Q: A histidine sits on a helix of this target, among charged neighbours. The protein is a cystatin domain-containing protein from Mucoromycota, and the binder is a nanobody, numbered sequentially along its chain.

Target: MSDAQNNNMGPVRPADDEAKAVFHEVKQAVVDKLKHNDNVHDLHLLDDLKVIDTYKLVEYATEEVAYGINYFGKIEVDDDKYIHVRCHKSNDNQIDFYSILTEGTAIWSREEPLKYFID

Starting nanobody: QVQLQESGGGLVQAGGSLRLSCAASGNTDSIVDTGWYRQAPGKEREFVASINIFGNTYYADSVKGRFTISRDNAKNTVYLQMNSLKPEDTAVYYCAVDTGNSYTVNSGYDYWGQGTQVTVSS

The two are predicted to dock like this:
């Protein structure tokens, strides 16, 4: 069973065209989660997020699993505001949104490294 | 930069068929999604169909089963095969692409073609 200390997540890499396509596929699901989700509720960030017009993958990592590839992405949603998103691409190229990293907040600074998470 | 050129529009009888083409040039390696939209006079632009680089396709309910989107990567061209055309399919059809560098959550696609007219007579 994978967890923060015992997982097979590979190295963090800069965004490339394939990773951008993966996270693009889940963009609407991610935006919907941010707009409706009590788990990502942050009073300071809610007003900023109501005018979300940025969704830019900066870097990502992958974990090969038996049924496809888990993707972990650091996505810029505003100047110096990032979300960390997990999704999965199946062996049949079906891409499913899984979660947004939430540890008291869903919004992270540029300096917060992308790490393994399950949520 | 990506440039898009639509072709294949025209006048057709109800029940007939047309195939639209959308040829992309420029930085085409950055394209993550290609879609077709249409706009009839006095109406808002509406989604018709899309195809992503993984080959997944999506269709508006009004065209499902009648229209087929496909891609020829060697030619950087996306096609919309329109069968069983109806007068309500009459519109200007726009090709659009997204590069994954979109900075707007609420806007559609990054680049748009100029459109091609499809007219279906009864």
């Amino acid at each position: 069973m994978s967890d923060a200390q015992n997982n097979n997540m590979g190295p963090v890499r800069p965004a490339d065209d394939e990773a951008k396509a993966v996270f693009h596929e889940v963009k609407q699901a991610v935006v919907d989660k941010l707009k409706h989700n009590d788990n990502v509720h942050d009073l300071h960030l809610l007003d900023d997020l109501k005018v979300i017009d940025t969704y830019k993958l900066v870097e990502y990592a992958t974990e090969e699993v038996a049924y496809g590839i888990n993707y972990f992405g650091k996505i810029e949603v505003d100047d110096d505001k990032y979300i960390h998103v997990r999704c999965h691409k199946s062996n049949d190229n079906q891409i499913d949104f899984y979660s947004i990293l939430t540890e008291g907040t869903a919004i992270w600074s540029r300096e917060e490294p992308l790490k393994y998470f399950i949520d | 930069q990506v440039q898009l050129q639509e072709s294949g529009g025209g006048l057709v009888q109800a029940g007939g068929s047309l195939r639209l083409s959308c040829a992309a040039s420029g930085n085409t390696d950055s394209i993550v999604d290609t879609g077709w939209y249409r706009q009839a006079p006095g109406k808002e632009r509406e989604f018709v169909a899309s195809i992503n680089i993984f080959g997944n396709t999506y269709y508006a309910d009004s065209v499902k089963g009648r229209f087929t989107i496909s891609r020829d990567n060697a030619k950087n061209t996306v096609y919309l095969q329109m069968n069983s055309l109806k007068p309500e399919d009459t519109a200007v059809y726009y090709c659009a692409v997204d590069t994954g560098n979109s900075y707007t959550v609420n806007s559609g696609y990054d680049y748009w073609g100029q459109g091609t007219q499809v007219t279906v007579s009864s």

How does the nanobody sit?

A: All structures and outcomes here are computed, not measured. Around that histidine, target His24, the binder's Val32 and Asp98 meet the helix. CDR2 reaches target Glu25 and the strand around Gln94, while CDR3 follows the target loop from Ile52 to Tyr55. Each round mutates the parent sequence, the best design so far.

Q: Binder Val32, in CDR1, rests on target Ala21 and His24. Asn56, in CDR2, hydrogen-bonds to target Gln94 and the Asn93 backbone. With Val32Phe + Asn56Arg, do we lose affinity?

A: Yes, predicted affinity falls sharply, and no reliable pose emerges. Either larger side chain may crowd the interface.

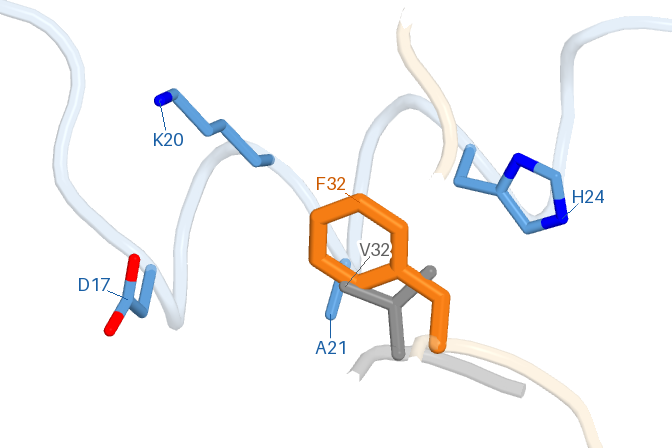
Val32Phe near target Ala21 and His24, with the old side chain gray, the new one orange and target residues blue. Here and below, any dashes link polar atoms that lie close in one sampled model; the description keeps to bonds found in a majority of the models.

Q: Ser30, in CDR1, grazes target Asp17, and Ser102, in CDR3, grazes target Lys27 and Tyr55. Is binding lost with Ser30Pro + Ser102Val?

A: Yes, predicted binding declines steeply, leaving no dependable pose. Such light contacts explain little; proline and branched valine may distort the loops.

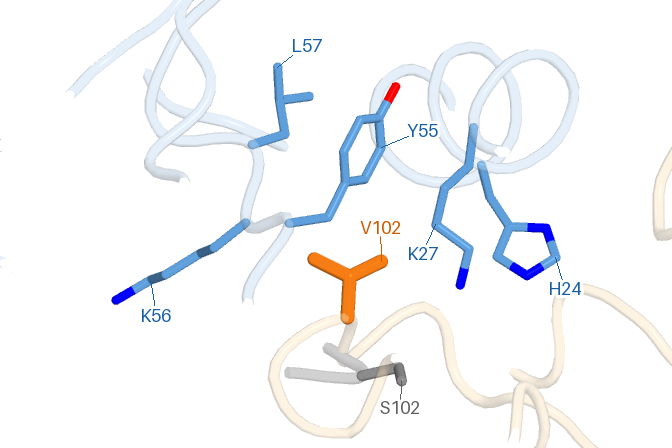
Ser102Val near target His24, Lys27 and Tyr55.

Q: Besides Ser102's light contacts, CDR3's Asn106 brushes target Ile52. Weaker or stronger: the binder with Ser102Val + Asn106Asp?

A: Much weaker in the prediction, again without a settled pose. The shared Ser102Val is a suspect, though it is not tested alone.

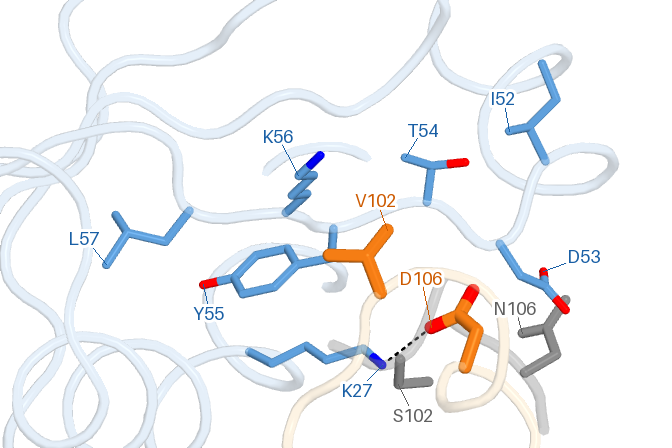
Ser102Val + Asn106Asp near target Lys27, Ile52 and Tyr55.

Q: In CDR3, Tyr103 lies against target Lys56 and bonds backbone to backbone with Thr54. Val105 nestles against target Val31, Ile52 and Asp53. Does Tyr103Phe + Val105Thr lose or gain affinity?

A: It loses much predicted affinity, and its placement is uncertain. Threonine's hydroxyl may suit that largely greasy patch poorly, or tyrosine's hydroxyl may be missed.

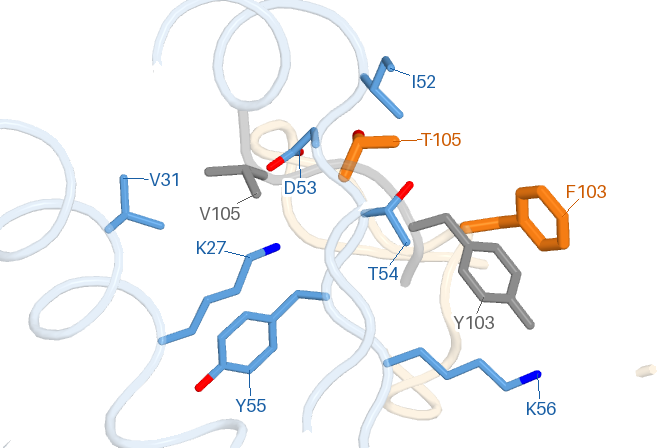
Tyr103Phe + Val105Thr near target Val31, Ile52 and Lys56.

Q: Ile53, in CDR2, leans on target Ala21, and Tyr103 on target Lys56. Is the interaction likely to be reinforced by Ile53Val + Tyr103Arg?

A: No, it is predicted to weaken. Val53 hardly reaches Ala21, and Arg103 only skims target Asp53 and Thr54, without the backbone bond. Arginine may be unwelcome beside positively charged Lys56.

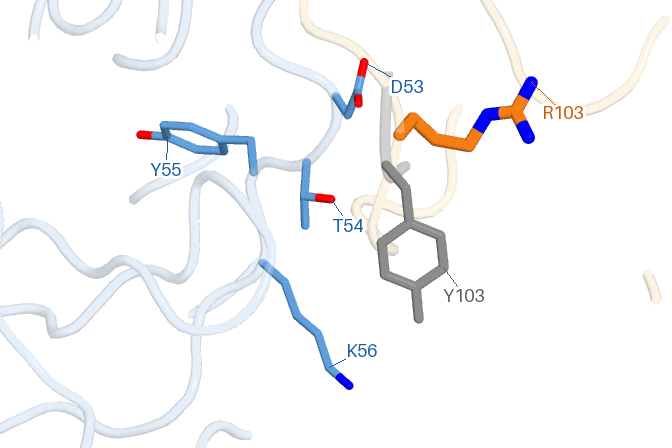
Tyr103Arg near target Asp53, Thr54 and Lys56.

Q: Gly100, in CDR3, scarcely meets target Lys20 and His24. If we make Gly100Val, do we lose affinity?

A: No, we gain predicted affinity, and this becomes the parent sequence. Val100 packs against target Asp17 and Lys20. Binder Val105 adds contact with target Thr54 and a backbone bond to Asp53, although binder Asn101 loses its hydrogen bond to Lys20. Valine probably fills empty space and steadies the loop.

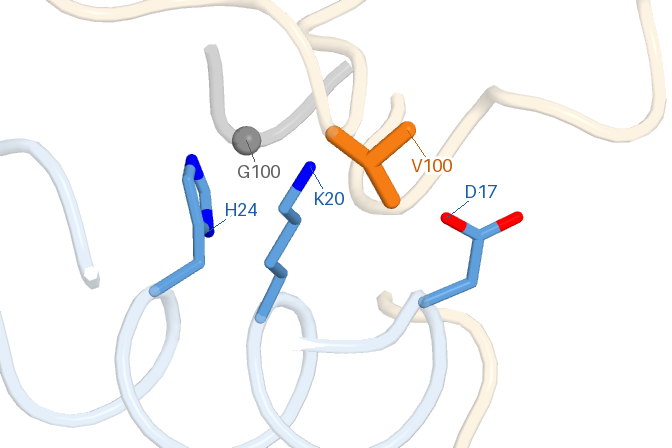
Gly100Val near target Asp17, Lys20 and His24.

Q: Val32 still rests on target Ala21 and His24. Is binding lost with Val32Tyr?

A: Yes, modelled binding drops heavily. Tyr32 keeps both contacts and hydrogen-bonds to target Glu25, but binder Asp98 stops packing against His24. The ring seems too bulky here, as phenylalanine may also be.

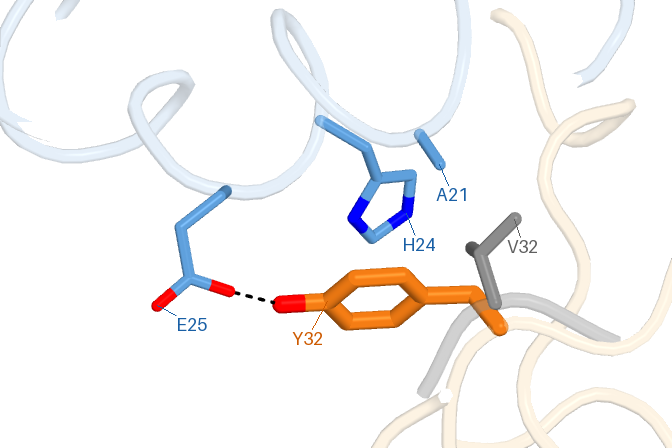
Val32Tyr near target Ala21, His24 and Glu25.

Q: Asn56 bonds to target Asn93 and Gln94. Weaker or stronger: the binder with Asn56Arg alone?

A: Weaker, as predicted. Arg56 lies against Gln94 but makes neither hydrogen bond. Asparagine's short amide apparently matches the spacing of this strand.

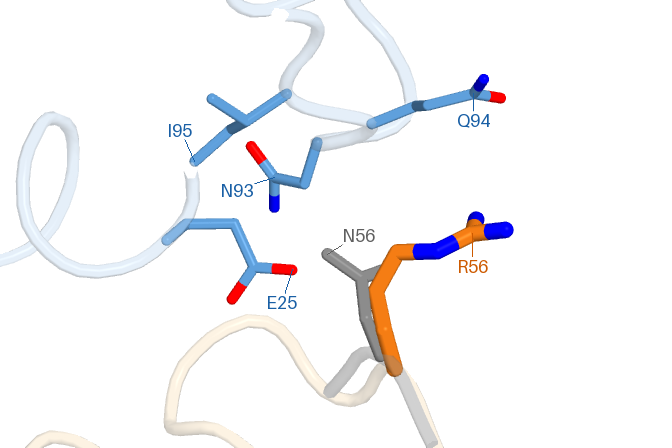
Asn56Arg near target Glu25, Asn93 and Gln94.

Q: Asn101, in CDR3, now only brushes target Lys20. Does Asn101Asp lose or gain affinity?

A: Neither, in the prediction, so the parent sequence stays. Asp101 also just brushes Lys20, perhaps too loosely for the opposite charges to help.

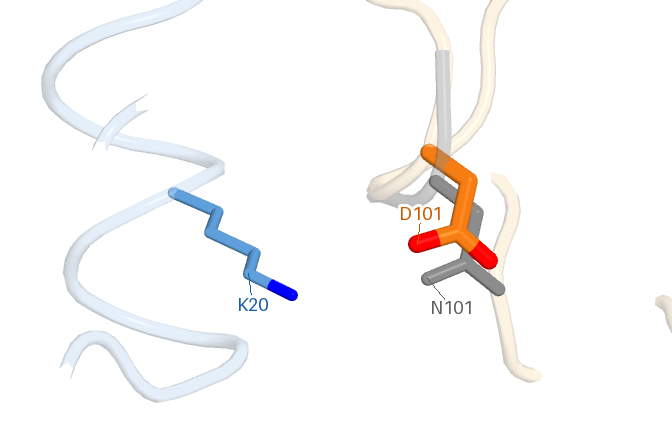
Asn101Asp near target Lys20.

Q: Asn56 has its strand bonds, while Tyr103 lies on target Lys56, its backbone now paired with target Tyr55. Would Asn56Gly + Tyr103Trp reinforce the interaction?

A: No, the prediction has it undermined. Trp103 keeps those contacts and adds packing on target Lys20 and Tyr55, but Gly56 loses both hydrogen bonds. Binder Asn52 trades target Glu25 for the Asn93 backbone, binder Asp33 nears like-charged Glu25, and Val105 loses its backbone bond. These costs probably outweigh the extra packing.

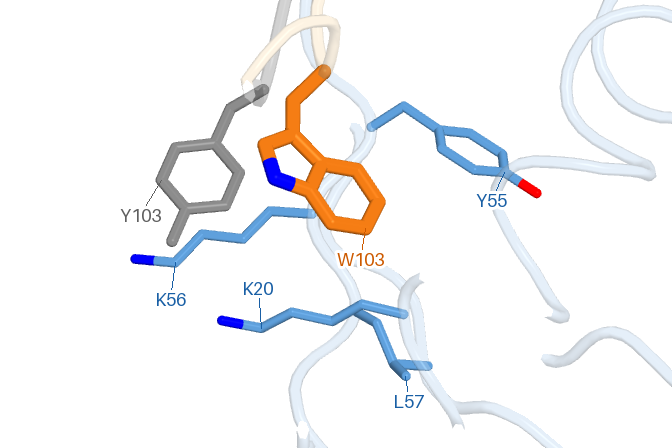
Tyr103Trp near target Lys20, Tyr55 and Lys56.

Q: If we make Tyr103Asp, at that same contact with target Tyr55 and Lys56, do we lose affinity?

A: Yes, computed affinity falls. Asp103 keeps both the backbone bond and the packing, so the contacts don't explain it. A ring may cover the lysine's carbon chain better.

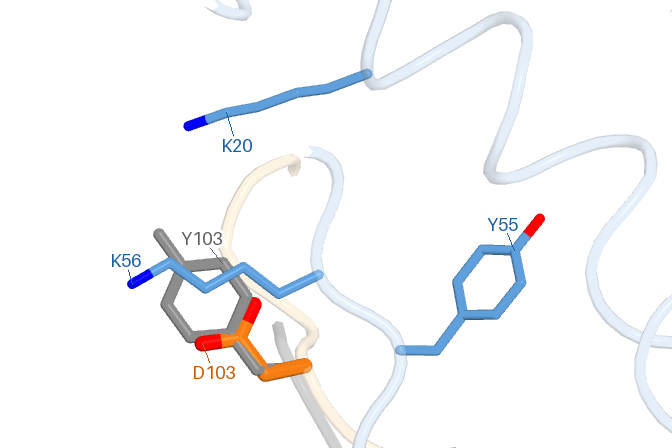
Tyr103Asp near target Lys20, Tyr55 and Lys56.

Q: Binder Ile53 leans on target Ala21, and Thr104, in CDR3, grazes target Lys27 and Asp53. Is binding lost with Ile53Val + Thr104Ser?

A: No, predicted binding improves, and both mutations join the parent sequence. Val53 retains little contact with Ala21, while the backbone of Ser104 hydrogen-bonds to Lys27. Serine may let the loop settle closer, but neither mutation can be credited separately.

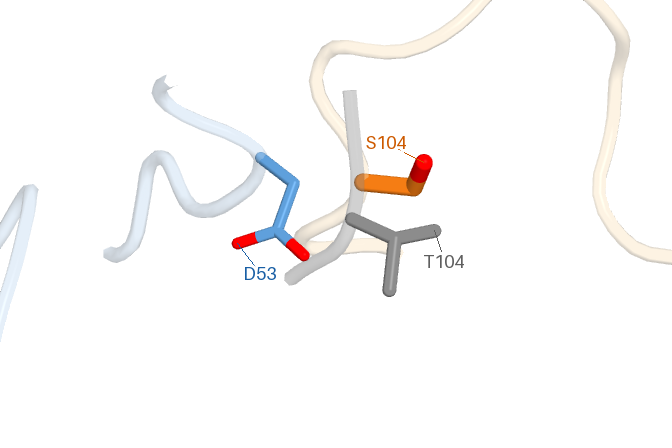
Thr104Ser near target Asp53.

Q: Val32 meets target Ala21 and His24 in this parent sequence too. Weaker or stronger with Val32Tyr?

A: Far weaker in the model. Tyr32 again bonds to target Glu25, but binder Asp33 and Asp98 both lose their packing on His24. The new bond apparently cannot repay that disturbance.

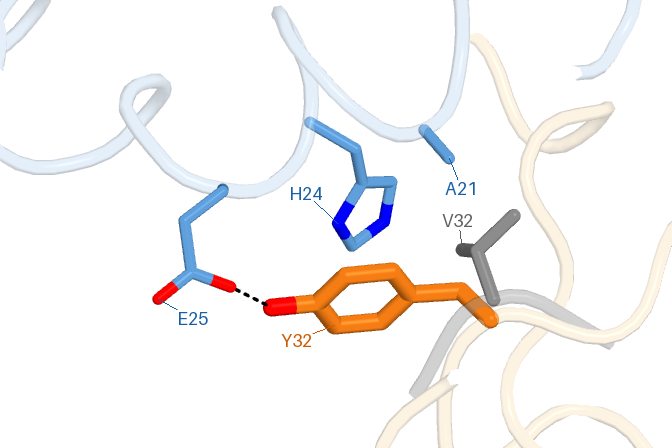
Val32Tyr near target Ala21, His24 and Glu25.

Q: Val32 has those same helix contacts, while Ser107, in CDR3, has no lasting contact with the target. Does Val32Tyr + Ser107Gly lose or gain affinity?

A: It loses a great deal of predicted affinity. Gly107 likewise makes no steady contact, the His24 packing suffers as before, and binder Val105 slips off target Tyr55. Any added flexibility seems unable to accommodate the ring.

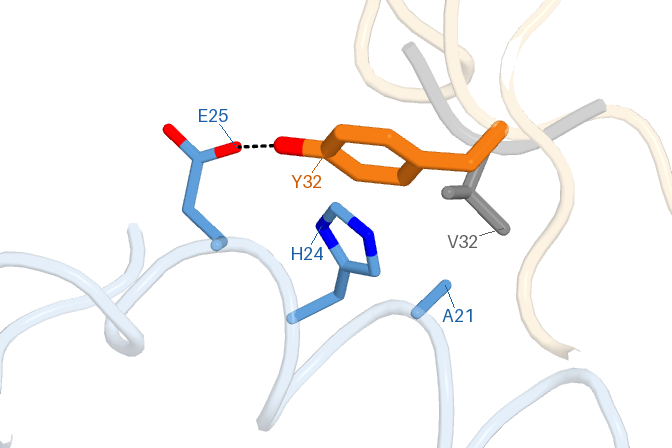
Val32Tyr, from the double mutant, near target Ala21, His24 and Glu25.

Q: With Val32 on the target helix and Asn56 bonded to its strand, is Val32Tyr + Asn56Arg likely to reinforce the interaction?

A: No, it is predicted to weaken, though less than with Val32Tyr alone. Arg56 trades its strand bonds for a salt bridge to target Glu25, which may soften the loss. Binder Tyr58 loses its bond to Glu25, and Asp33 and Asp98 again stop packing on His24.

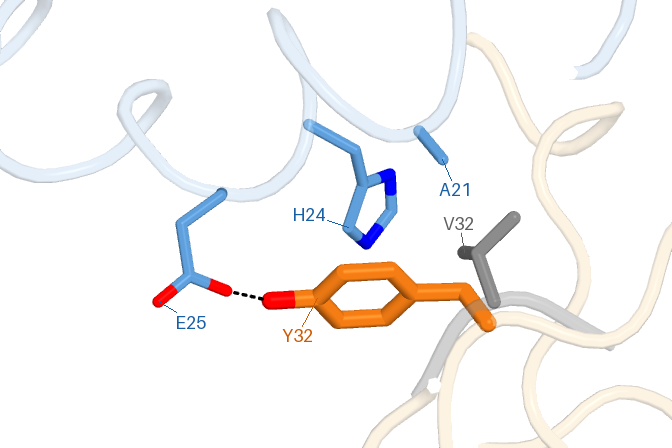
Val32Tyr, from this pair, near target Ala21, His24 and Glu25.

Q: Phe54, in CDR2, sits against target Ala21, Val22, Asn93 and Ile95, beside Asn56's strand bonds. With Phe54Val + Asn56Tyr, do we lose affinity?

A: Yes, predicted affinity plunges, and no trustworthy pose remains. Valine is probably too small to bridge helix and strand, and tyrosine is unlikely to reproduce asparagine's bonds.

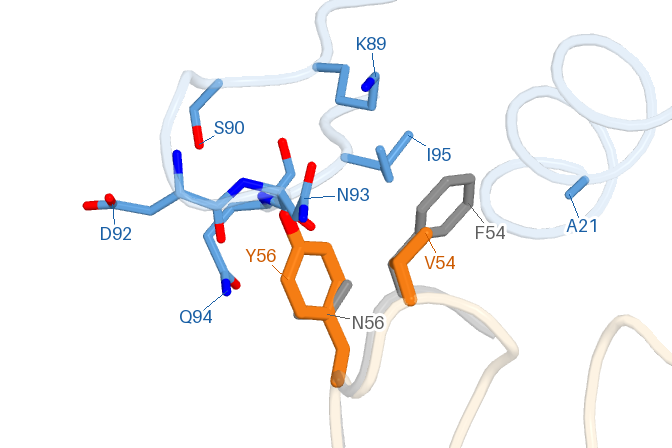
Phe54Val + Asn56Tyr, laid onto the parent sequence's pose, near target Ala21, Asn93, Gln94 and Ile95.

Q: Asn56 holds target Asn93 and Gln94, and Ser102 skims target His24 and Lys27. Is binding lost with Asn56Arg + Ser102Asn?

A: Yes, modelled binding declines. Arg56 merely grazes the strand and Asn102 grazes Lys27, while binder Asp33 and Val105 lose packing on target His24 and Tyr55, respectively. The missing strand bonds probably contribute, as with Asn56Arg alone.

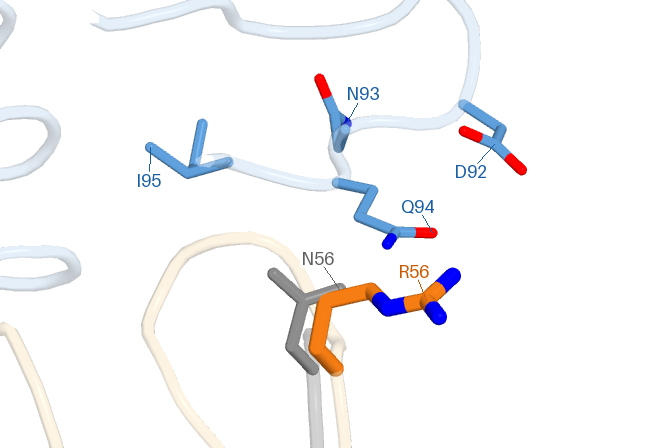
Asn56Arg near target Asp92, Asn93 and Gln94.

Q: Which design comes out best?

A: The one with Ile53Val + Gly100Val + Thr104Ser. It is predicted to bind far better than the start, with moderate confidence in its interface.

Final nanobody: QVQLQESGGGLVQAGGSLRLSCAASGNTDSIVDTGWYRQAPGKEREFVASINVFGNTYYADSVKGRFTISRDNAKNTVYLQMNSLKPEDTAVYYCAVDTVNSYSVNSGYDYWGQGTQVTVSS

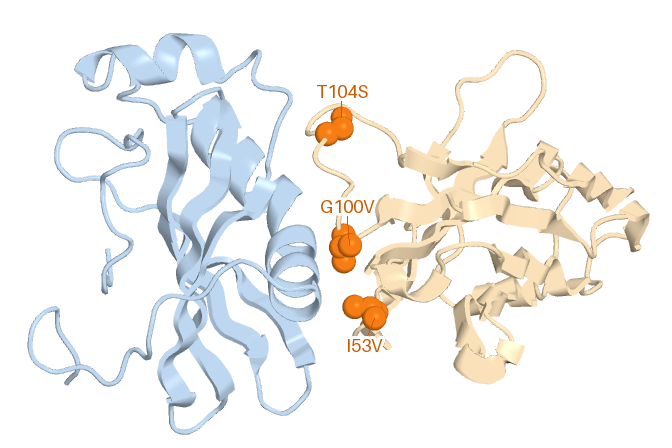
The final complex, target pale blue and binder pale orange, with side chains that differ from the start as orange spheres.

Q: What does this target want from a binder?

A: Along the helix, the predictions favor compact side chains: binder Val32 on target Ala21 and His24, Asp33 and Asp98 against His24, and Val100 on Asp17 and Lys20. In CDR2, they favor Asn56's short amide for the target strand. The best design also keeps Phe54's ring between helix and strand, with Asn52 and Tyr58 bonding to target Glu25.

In CDR3, they favor Tyr103 over target Lys56, hydrophobic Val105 near target Val31 and Ile52, and backbone bonds to target Asp53 and Tyr55. Ser104 and Val53 are supported only together, and Phe54 and Val105 are only ever changed in pairs.

The predictions argue against aromatic bulk at binder position 32, charge at 103, and giving up Asn56's hydrogen bonds, even where the replacement makes new contacts.